Antibody Fv design against the FtsQ POTRA domain

The target was the POTRA domain of cell division protein FtsQ from Thioalkalivibrio sp.: LPIGSIQITGEPRHADTDAILERVRAHAPGFVGTDLEVLREELQAMPWVDAVQLRRRWPDTLEVHVTEP

The starting Fv, numbered sequentially along each chain, was: VH: EVQLVQSGAEVKKPGESLKISCQAFGYSSTDYAIEWIRQMPGQGLEWIGLIKLERLKANYNENFKGQATLSADKSSSTAYLQWSSLKASDTAMYFCARNSGEPGESEILHYWGQGTMVTVSS VL: DVVMTQTPLSLPVTPGEPASISCTSGQSLLYSSGNSYLHWYLQKPGQSPKLLIYKASNRVSGVPDRFSGSGSGTDFTLKISRVEAEDVGVYFCSQRLLNTVTFGQGTKLEIK

Structure prediction before any mutation:
């Protein structure tokens, strides 16, 4: 089951949201099978990303809440 | 207006340690992460890693883990590169760099310091 | 690590003539947004690298329009329509897929 949508919240002002989306797509091939802790660590390695909270929103939405410094 | 000023050139012997600095000046809202790149004489560029000033968390190029240590002093907007047990092959120009802080450009290295030449010889 | 391969490594050019530098990545740099995250830097003799082109084709403010970038996915080109003496230096392509930055080997542009 693929991810139907990715919602970025936290209103990032500096972080590259296109890059965030690409990392999600690269590390999250399916909605159910994605290891959210691994994805969180990958996103938190990005330069302007301080913290990330990931939530599954049924039926197919992954919410990515970005905290910038 | 954004400026990265690095510490001066160093001459070292094999086995010694290195600590060089990079201080950021200018509009402070864009000082979140400082990245380090080295260039051996006549060679290309190698990314060492980055240090995020807010939580002082570093991410490293796998090739330099165990050799390089990145740290920072958030209050002075200064990043440090430490290198343990230098070898002659660590002779290089060491640069710090950072992004512009513009939306969508946070992964691109817009500003570079002047470089710190480190020479390791007996 | 994503390997970045540049050709040629040495590029002697007569002033006023065009120059072309190729960069090939080992993995696609094309994001689903349609942008290719490939960047070009110039390091003039004795200086730090400076960003010229970002996201394959976007010139940084102040970069002369004789510089242009093109390409998508894995194959990219930097062109200089008419080389001037101030263009000498080493050109590097760069990427940051999956949080690791890699650079091409560099192309040394020289006036012959």
């Amino acid at each position: 089951l693929p991810i139907g949508s990715i919602q970025i919240t936290g209103e990032p002002r500096h972080a590259d949201t296109d890059a965030i989306l690409e990392r999600v797509r690269a590390h999250a091939p399916g909605f159910v099978g994605t290891d959210l802790e691994v994805l969180r660590e990958e996103l938190q390695a990005m330069p302007w990303v301080d913290a990330v909270q990931l939530r599954r929103r049924w039926p197919d939405t992954l919410e990515v809440h970005v905290t910038e410094p | 207006e954004v400026q990265l000023v690095q510490s001066g050139a160093e001459v070292k012997k094999p086995g010694e340690s290195l600590k060089i600095s990079c201080q950021a000046f200018g509009y402070s809202s864009t000082d979140y992460a400082i990245e380090w790149i080295r260039q051996m004489p006549g060679q290309g560029l190698e990314w060492i890693g980055l240090i995020k000033l807010e939580r002082l968390k570093a991410n490293y190029n796998e090739n330099f883990k165990g050799q390089a240590t990145l740290s920072a002093d958030k209050s002075s907007s200064t990043a440090y590169l430490q290198w343990s047990s230098l070898k002659a092959s660590d002779t290089a120009m060491y640069f710090c760099a950072r992004n512009s802080g513009e939306p969508g450009e946070s992964e691109i290295l817009h500003y570079w310091g002047q470089g710190t030449m480190v020479t390791v010889s007996s | 690590d994503v390997v970045m391969t540049q050709t040629p490594l040495s590029l002697p050019v007569t002033p006023g003539e065009p120059a072309s530098i190729s960069c090939t990545s080992g993995q696609s740099l094309l994001y689903s947004s349609g942008n290719s995250y490939l960047h070009w830097y110039l390091q003039k003799p004795g200086q730090s690298p400076k960003l010229l082109i970002y996201k394959a084709s976007n010139r940084v403010s102040g970069v002369p329009d004789r510089f242009s970038g093109s390409g998508s996915g894995t194959d990219f080109t930097l062109k200089i329509s008419r080389v001037e003496a101030e263009d000498v230096g080493v050109y590097f392509c760069s990427q940051r897929l999956l949080n690791t930055v890699t650079f091409g080997q560099g192309t040394k542009l020289e006036i012959k």

All structures were modeled, so every effect on binding is a prediction rather than a measurement.

Step 1 tried light-chain R96T, at an arginine whose backbone hydrogen-bonded to target R23. The replacement was predicted to diminish binding sharply, and the starting design remained the baseline. No reliable pose emerged. Threonine has the same backbone groups, so that bond alone does not explain the loss.

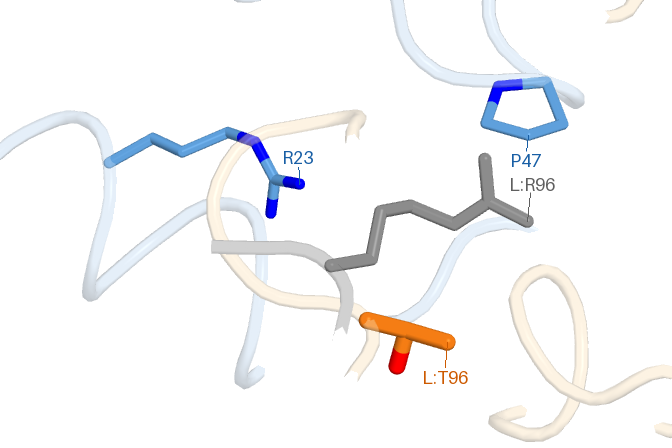
Light-chain R96T near target R23 and P47, with the old side chain gray, the new one orange and target residues blue. The close-ups each come from a single predicted structure, whose polar contacts are dashed; only those that persist from model to model count as bonds in the text.

Step 2 combined heavy-chain T30D+G101N+E107Q. T30 had grazed target W48, the G101 backbone had bonded to target H14, and E107 had salt-bridged target R23 while lying against P47 and near the like-charged D16. Predicted binding diminished, and the set was dropped. The complex could not be placed with confidence; neutralizing the salt bridge was one plausible cause.

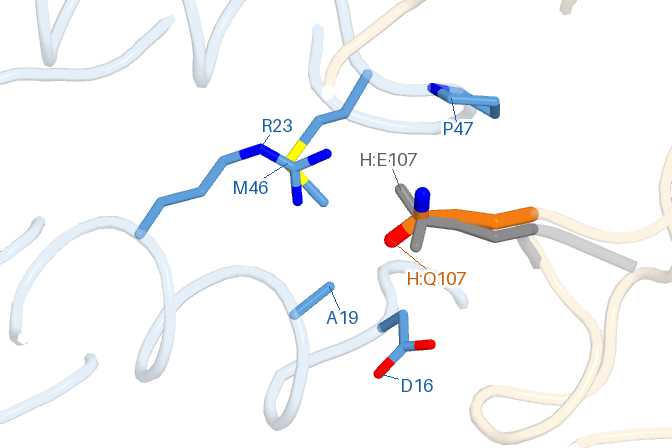
Heavy-chain E107Q with target D16, R23 and P47.

Step 3 joined heavy-chain K52M+E102A to light-chain L30Y. K52 had hydrogen-bonded to the backbone of target Q44, M46 and V49 and rested on P47, while E102 and L30 had only brushed target H14 and E22, respectively. The set was predicted to diminish binding greatly and was discarded. Its pose was uncertain, but methionine cannot donate lysine's hydrogen bonds, making K52M the leading suspect.

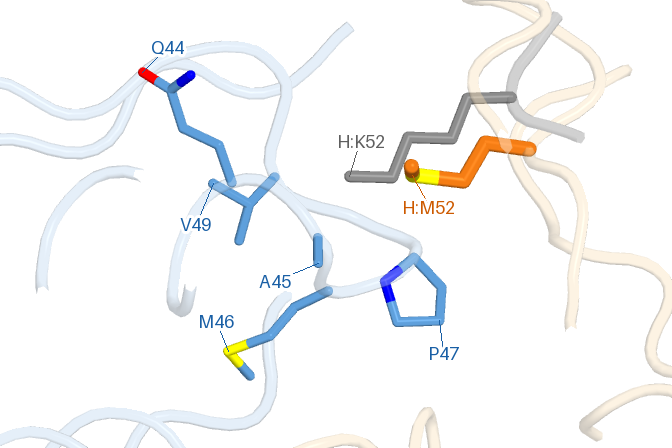
Heavy-chain K52M with target Q44, M46, P47 and V49.

Step 4 made light-chain Y31F+K55E+N99D. Y31 had lain against target A19 and E22, K55 had skimmed target D16, and N99 had touched target A45 and bonded to R23 and the E42 backbone. Modeled binding diminished steeply, so the baseline stood. No dependable pose was found. The new carboxylates may have been repelled by target D16 and E42.

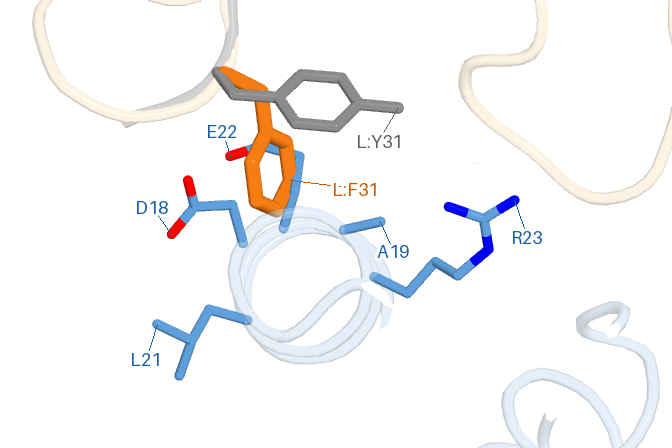
Light-chain Y31F, laid onto the earlier design's pose, with target D18, A19 and E22.

Step 5 took light-chain Y31F alone, removing the hydroxyl from the ring beside target A19 and E22. This was predicted to boost binding and became the baseline. Phenylalanine kept both contacts and reached target D18, perhaps settling better on the helix. Light-chain L97 and N99 gained contacts with target R23, and heavy-chain E107 no longer crowded target D16, although packing on target R25 and H27 loosened. The loss in step 4 therefore probably involved K55E, N99D or both.

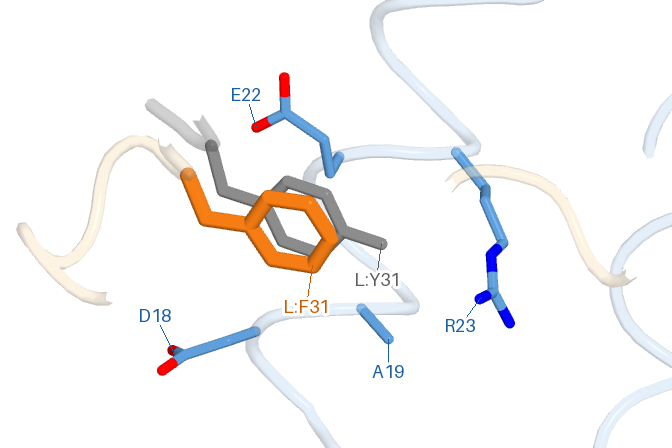
Light-chain Y31F with target D18, A19, E22 and R23.

Step 6 introduced light-chain F31E+Y37F+L98I. F31 had covered target D18, A19 and E22, Y37 had hydrogen-bonded to target D16, and L98 had lightly met target R23, A26, H27 and E42. Together they were predicted to diminish binding severely, and none was kept. The pose was unresolved. Placing a carboxylate between two target acids and deleting the hydroxyl that bound D16 were both plausible costs.

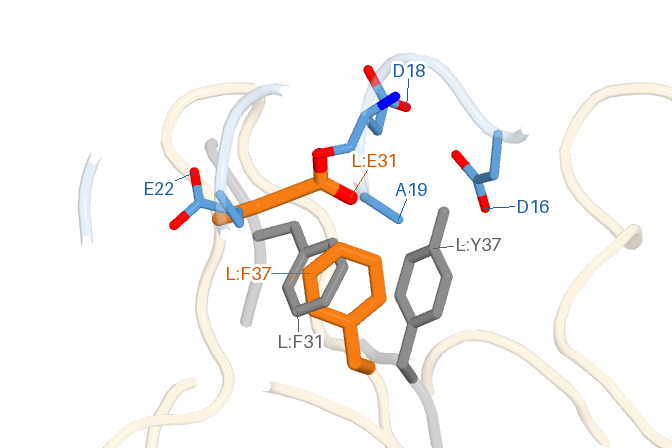
Light-chain F31E+Y37F with target D16, D18, A19 and E22.

Step 7 paired heavy-chain N99L with light-chain F31W+L98I. The asparagine had hydrogen-bonded to target W48, F31 had covered target D18, A19 and E22, and L98 had sat loosely near target H27. Binding diminished in the prediction, leaving the baseline unchanged. The leucine packed against target P47 and W48, tryptophan kept the old ring's partners, and isoleucine met H27. Contacts shifted elsewhere, with some lost at target A45 and R23, so the added bulk may have displaced neighbors, but no single replacement could be blamed.

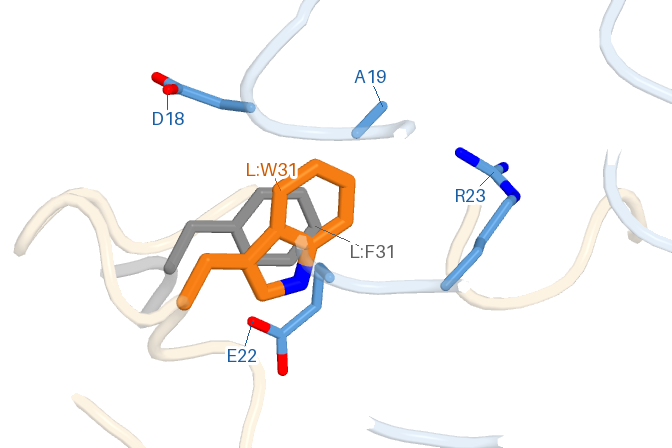
Light-chain F31W with target D18, A19 and E22.

Step 8, light-chain N35S, shortened a side chain that had hydrogen-bonded to target D18. Predicted binding was essentially unchanged, and asparagine stayed. Serine made no lasting contact, suggesting that this bond contributed little.

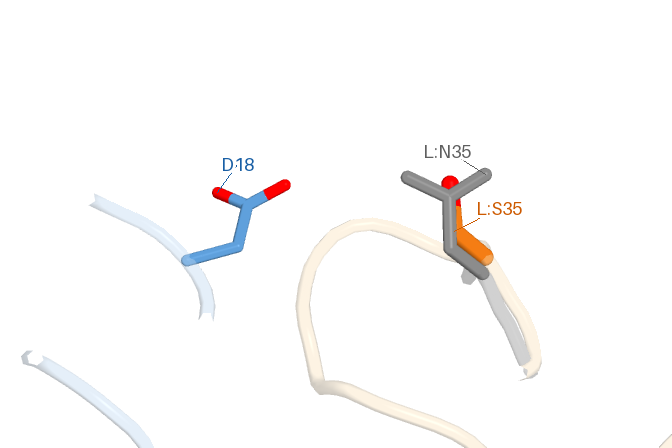
Light-chain N35S with target D18.

Step 9 combined heavy-chain E54D with light-chain Y37V+R96H. E54 had leaned on target P69, Y37 had bonded to and packed against target D16, and the R96 backbone had bonded to target R23. The combination was predicted to diminish binding heavily and was set aside. It gave no trustworthy pose. Both light-chain positions had figured in earlier large losses, which cast suspicion on them without clearing E54D.

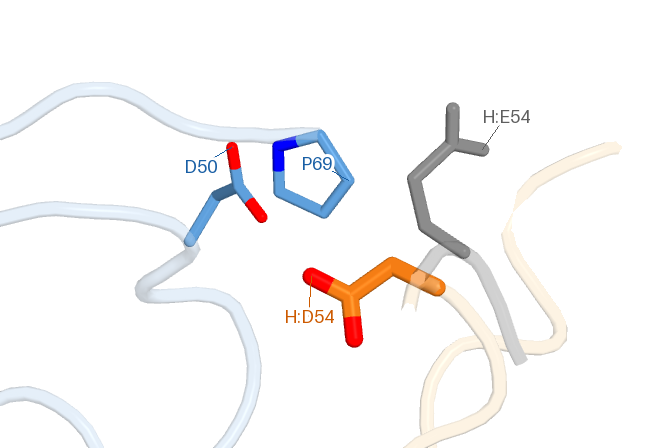
Heavy-chain E54D with target D50 and P69.

Step 10 tested heavy-chain E107A, truncating the glutamate that had salt-bridged target R23 and touched P47. That alone was predicted to diminish binding drastically, so glutamate was retained. Although no convincing pose was available, the result agreed with step 2 in suggesting that this charge pair anchored the interface.

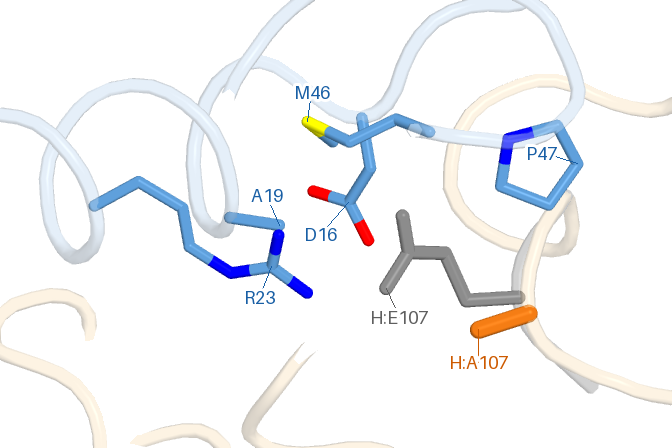
Heavy-chain E107A with target D16, R23 and P47.

Step 11 brought together heavy-chain S106D and light-chain L30F+N35P. S106 had rested on target W48, L30 had grazed target E22, and N35 had bonded to target D18. Computed binding was greatly diminished, and the set was dropped. The binding mode was unclear. Aspartate may have repelled nearby target D16, or proline may have distorted the light-chain loop.

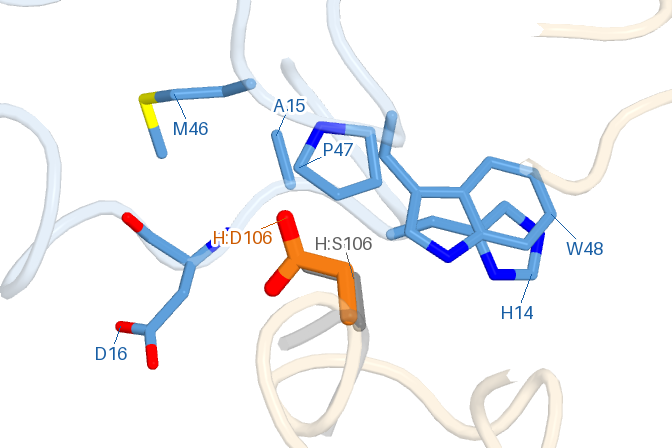
Heavy-chain S106D with target H14, D16 and W48.

In step 12, heavy-chain Y32Q removed a ring that had lain against target W48 and P69. The prediction showed little change in binding, and tyrosine stayed. Glutamine held no stable contact, so the ring's packing appeared dispensable.

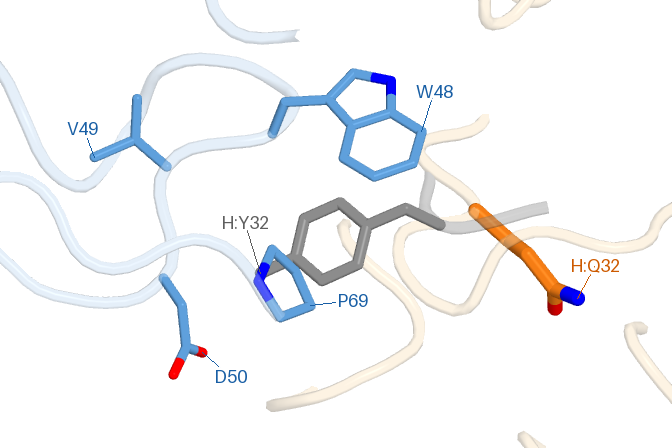
Heavy-chain Y32Q with target W48 and P69.

Step 13 made heavy-chain N99V, replacing the asparagine that had hydrogen-bonded to target W48. The replacement was predicted to boost binding and joined the baseline. Valine packed against target P47, and the heavy-chain S100 backbone took over bonding to W48. Light-chain L98 settled onto target R23 and A26, while light-chain R96 and L97 lost their backbone bonds to R23 and heavy-chain E54 left target P69. A compact nonpolar side chain probably suited the proline ring; the larger leucine of step 7 had not been tested alone.

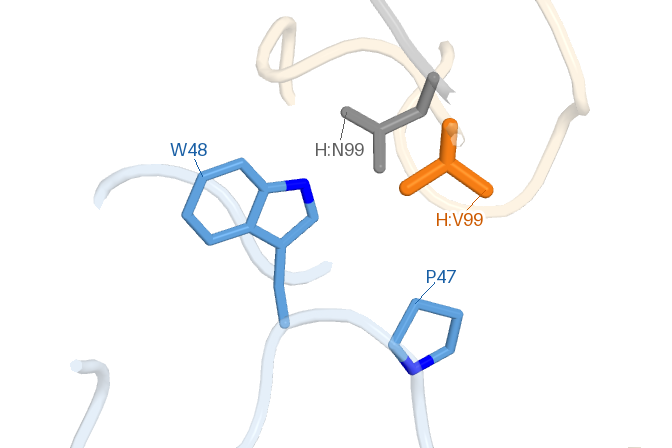
Heavy-chain N99V with target P47 and W48.

Step 14 tried light-chain S32N at a serine that had hydrogen-bonded to target R25. Binding was predicted to hold level, and the baseline kept serine. Asparagine packed against R25 instead, apparently an even trade.

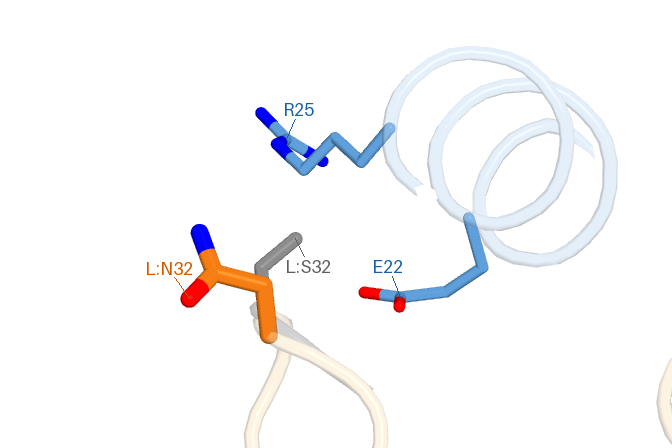
Light-chain S32N with target E22 and R25.

Step 15, heavy-chain R98F, replaced an arginine in only marginal contact with target W48. It was predicted to diminish binding and was not adopted. Phenylalanine did pack against W48, and light-chain R96, L97 and N99 regained contacts with target R23, while light-chain L98 lost its hold on R23 and A26. These exchanges did not clearly explain the decline.

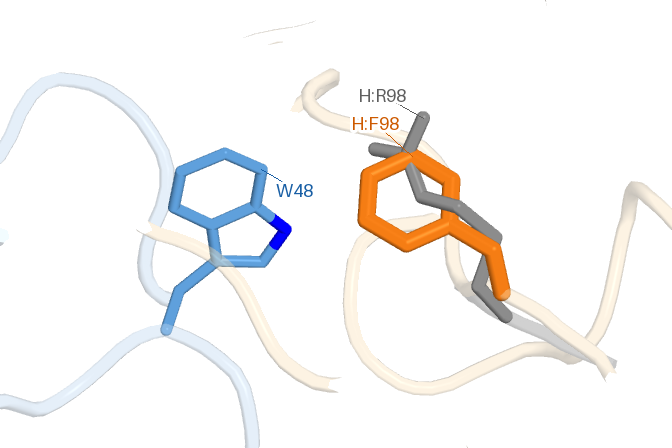
Heavy-chain R98F with target W48.

Step 16 combined heavy-chain Y32F+R98K with light-chain S33T. Y32 had packed against target W48, R98 had brushed it, and S33 had touched and bonded to target D18. Expected binding stayed about the same, as did the baseline sequence. Phenylalanine spread across target P47, W48, V49, D50 and P69, while lysine and threonine preserved the old contacts. As in step 12, packing at heavy-chain position 32 seemed to matter little.

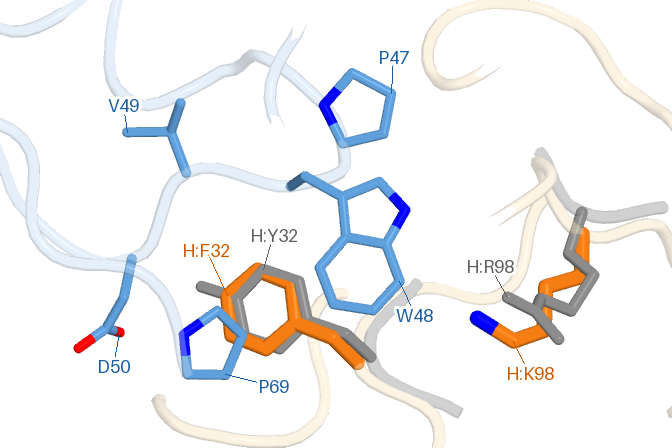
Heavy-chain Y32F+R98K with target P47, W48, D50 and P69.

Step 17 joined heavy-chain G101S to light-chain L30G+F31I. The G101 backbone had bonded to target H14, L30 had lacked a regular partner, and F31 had covered target D18, A19 and E22. The predicted effect on binding was neutral, and the set was not carried forward. Serine kept the bond and added packing on target H14 and W48. Isoleucine lost target A19, which light-chain Y37 picked up, so gains and losses may have canceled.

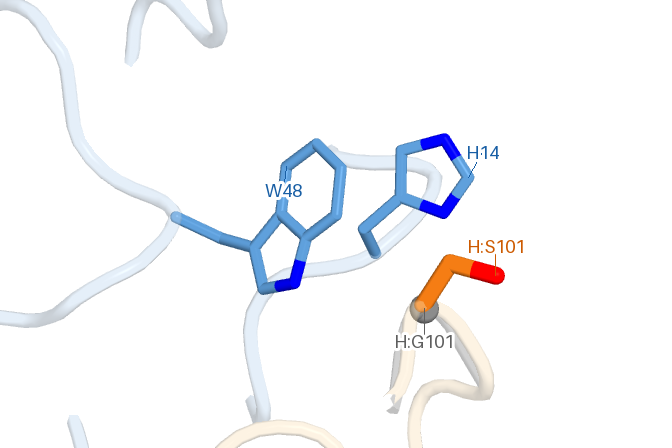
Heavy-chain G101S with target H14 and W48.

Step 18 made heavy-chain D31R+L53I+E54R. Neither D31 nor L53 had consistently reached the target, and E54 had just brushed target D50. The set was predicted to boost binding and became the baseline. R31 packed against target W48 and P69 and hydrogen-bonded to the P69 backbone, whereas I53 stayed clear and R54 only skimmed P69. The R31 contacts may have helped, as may exchanging two acids for bases near an acidic target, but no replacement was isolated.

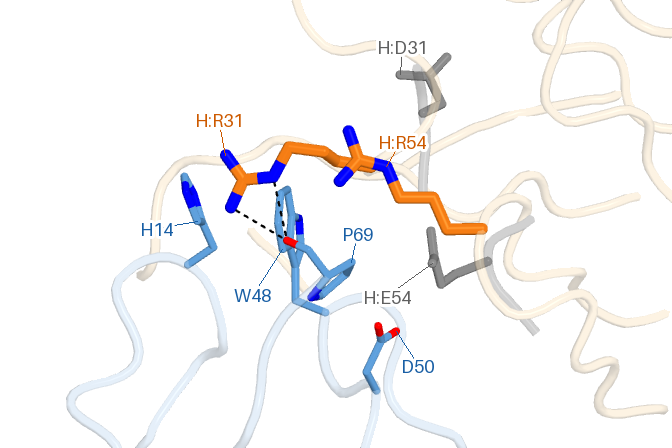
Heavy-chain D31R+E54R with target W48, D50 and P69.

The best design carried heavy-chain D31R+L53I+E54R+N99V and light-chain Y31F. Together these were predicted to boost binding greatly over the start, with moderate confidence in the modeled interface. Its sequence was: VH: EVQLVQSGAEVKKPGESLKISCQAFGYSSTRYAIEWIRQMPGQGLEWIGLIKIRRLKANYNENFKGQATLSADKSSSTAYLQWSSLKASDTAMYFCARVSGEPGESEILHYWGQGTMVTVSS VL: DVVMTQTPLSLPVTPGEPASISCTSGQSLLFSSGNSYLHWYLQKPGQSPKLLIYKASNRVSGVPDRFSGSGSGTDFTLKISRVEAEDVGVYFCSQRLLNTVTFGQGTKLEIK

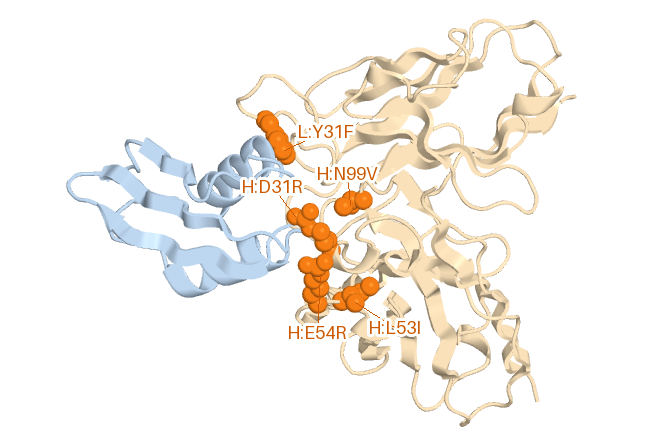
The whole final complex, with the target pale blue, the binder pale orange and side chains that differ from the start as orange spheres.

Overall, the predictions favored a binder that gripped both the target's P47–W48 loop and its helix around R23. At the loop, they favored a compact nonpolar valine at heavy-chain 99 and, on evidence from combined replacements, a backbone-binding lysine at heavy-chain 52 and an arginine at heavy-chain 31. At the helix, they favored glutamate at heavy-chain 107 opposite target R23 and phenylalanine over tyrosine at light-chain 31. They also supported keeping light-chain R96, which ended up against target P47, and probably the hydrogen-bonding light-chain Y37 and N99. Heavy-chain 32 and light-chain 32 and 35 tolerated the single replacements tried. The predictions argued against breaking the R23 salt bridge, placing phenylalanine at heavy-chain 98 and, less directly, adding acidic side chains near target D16, D18, E22 or E42.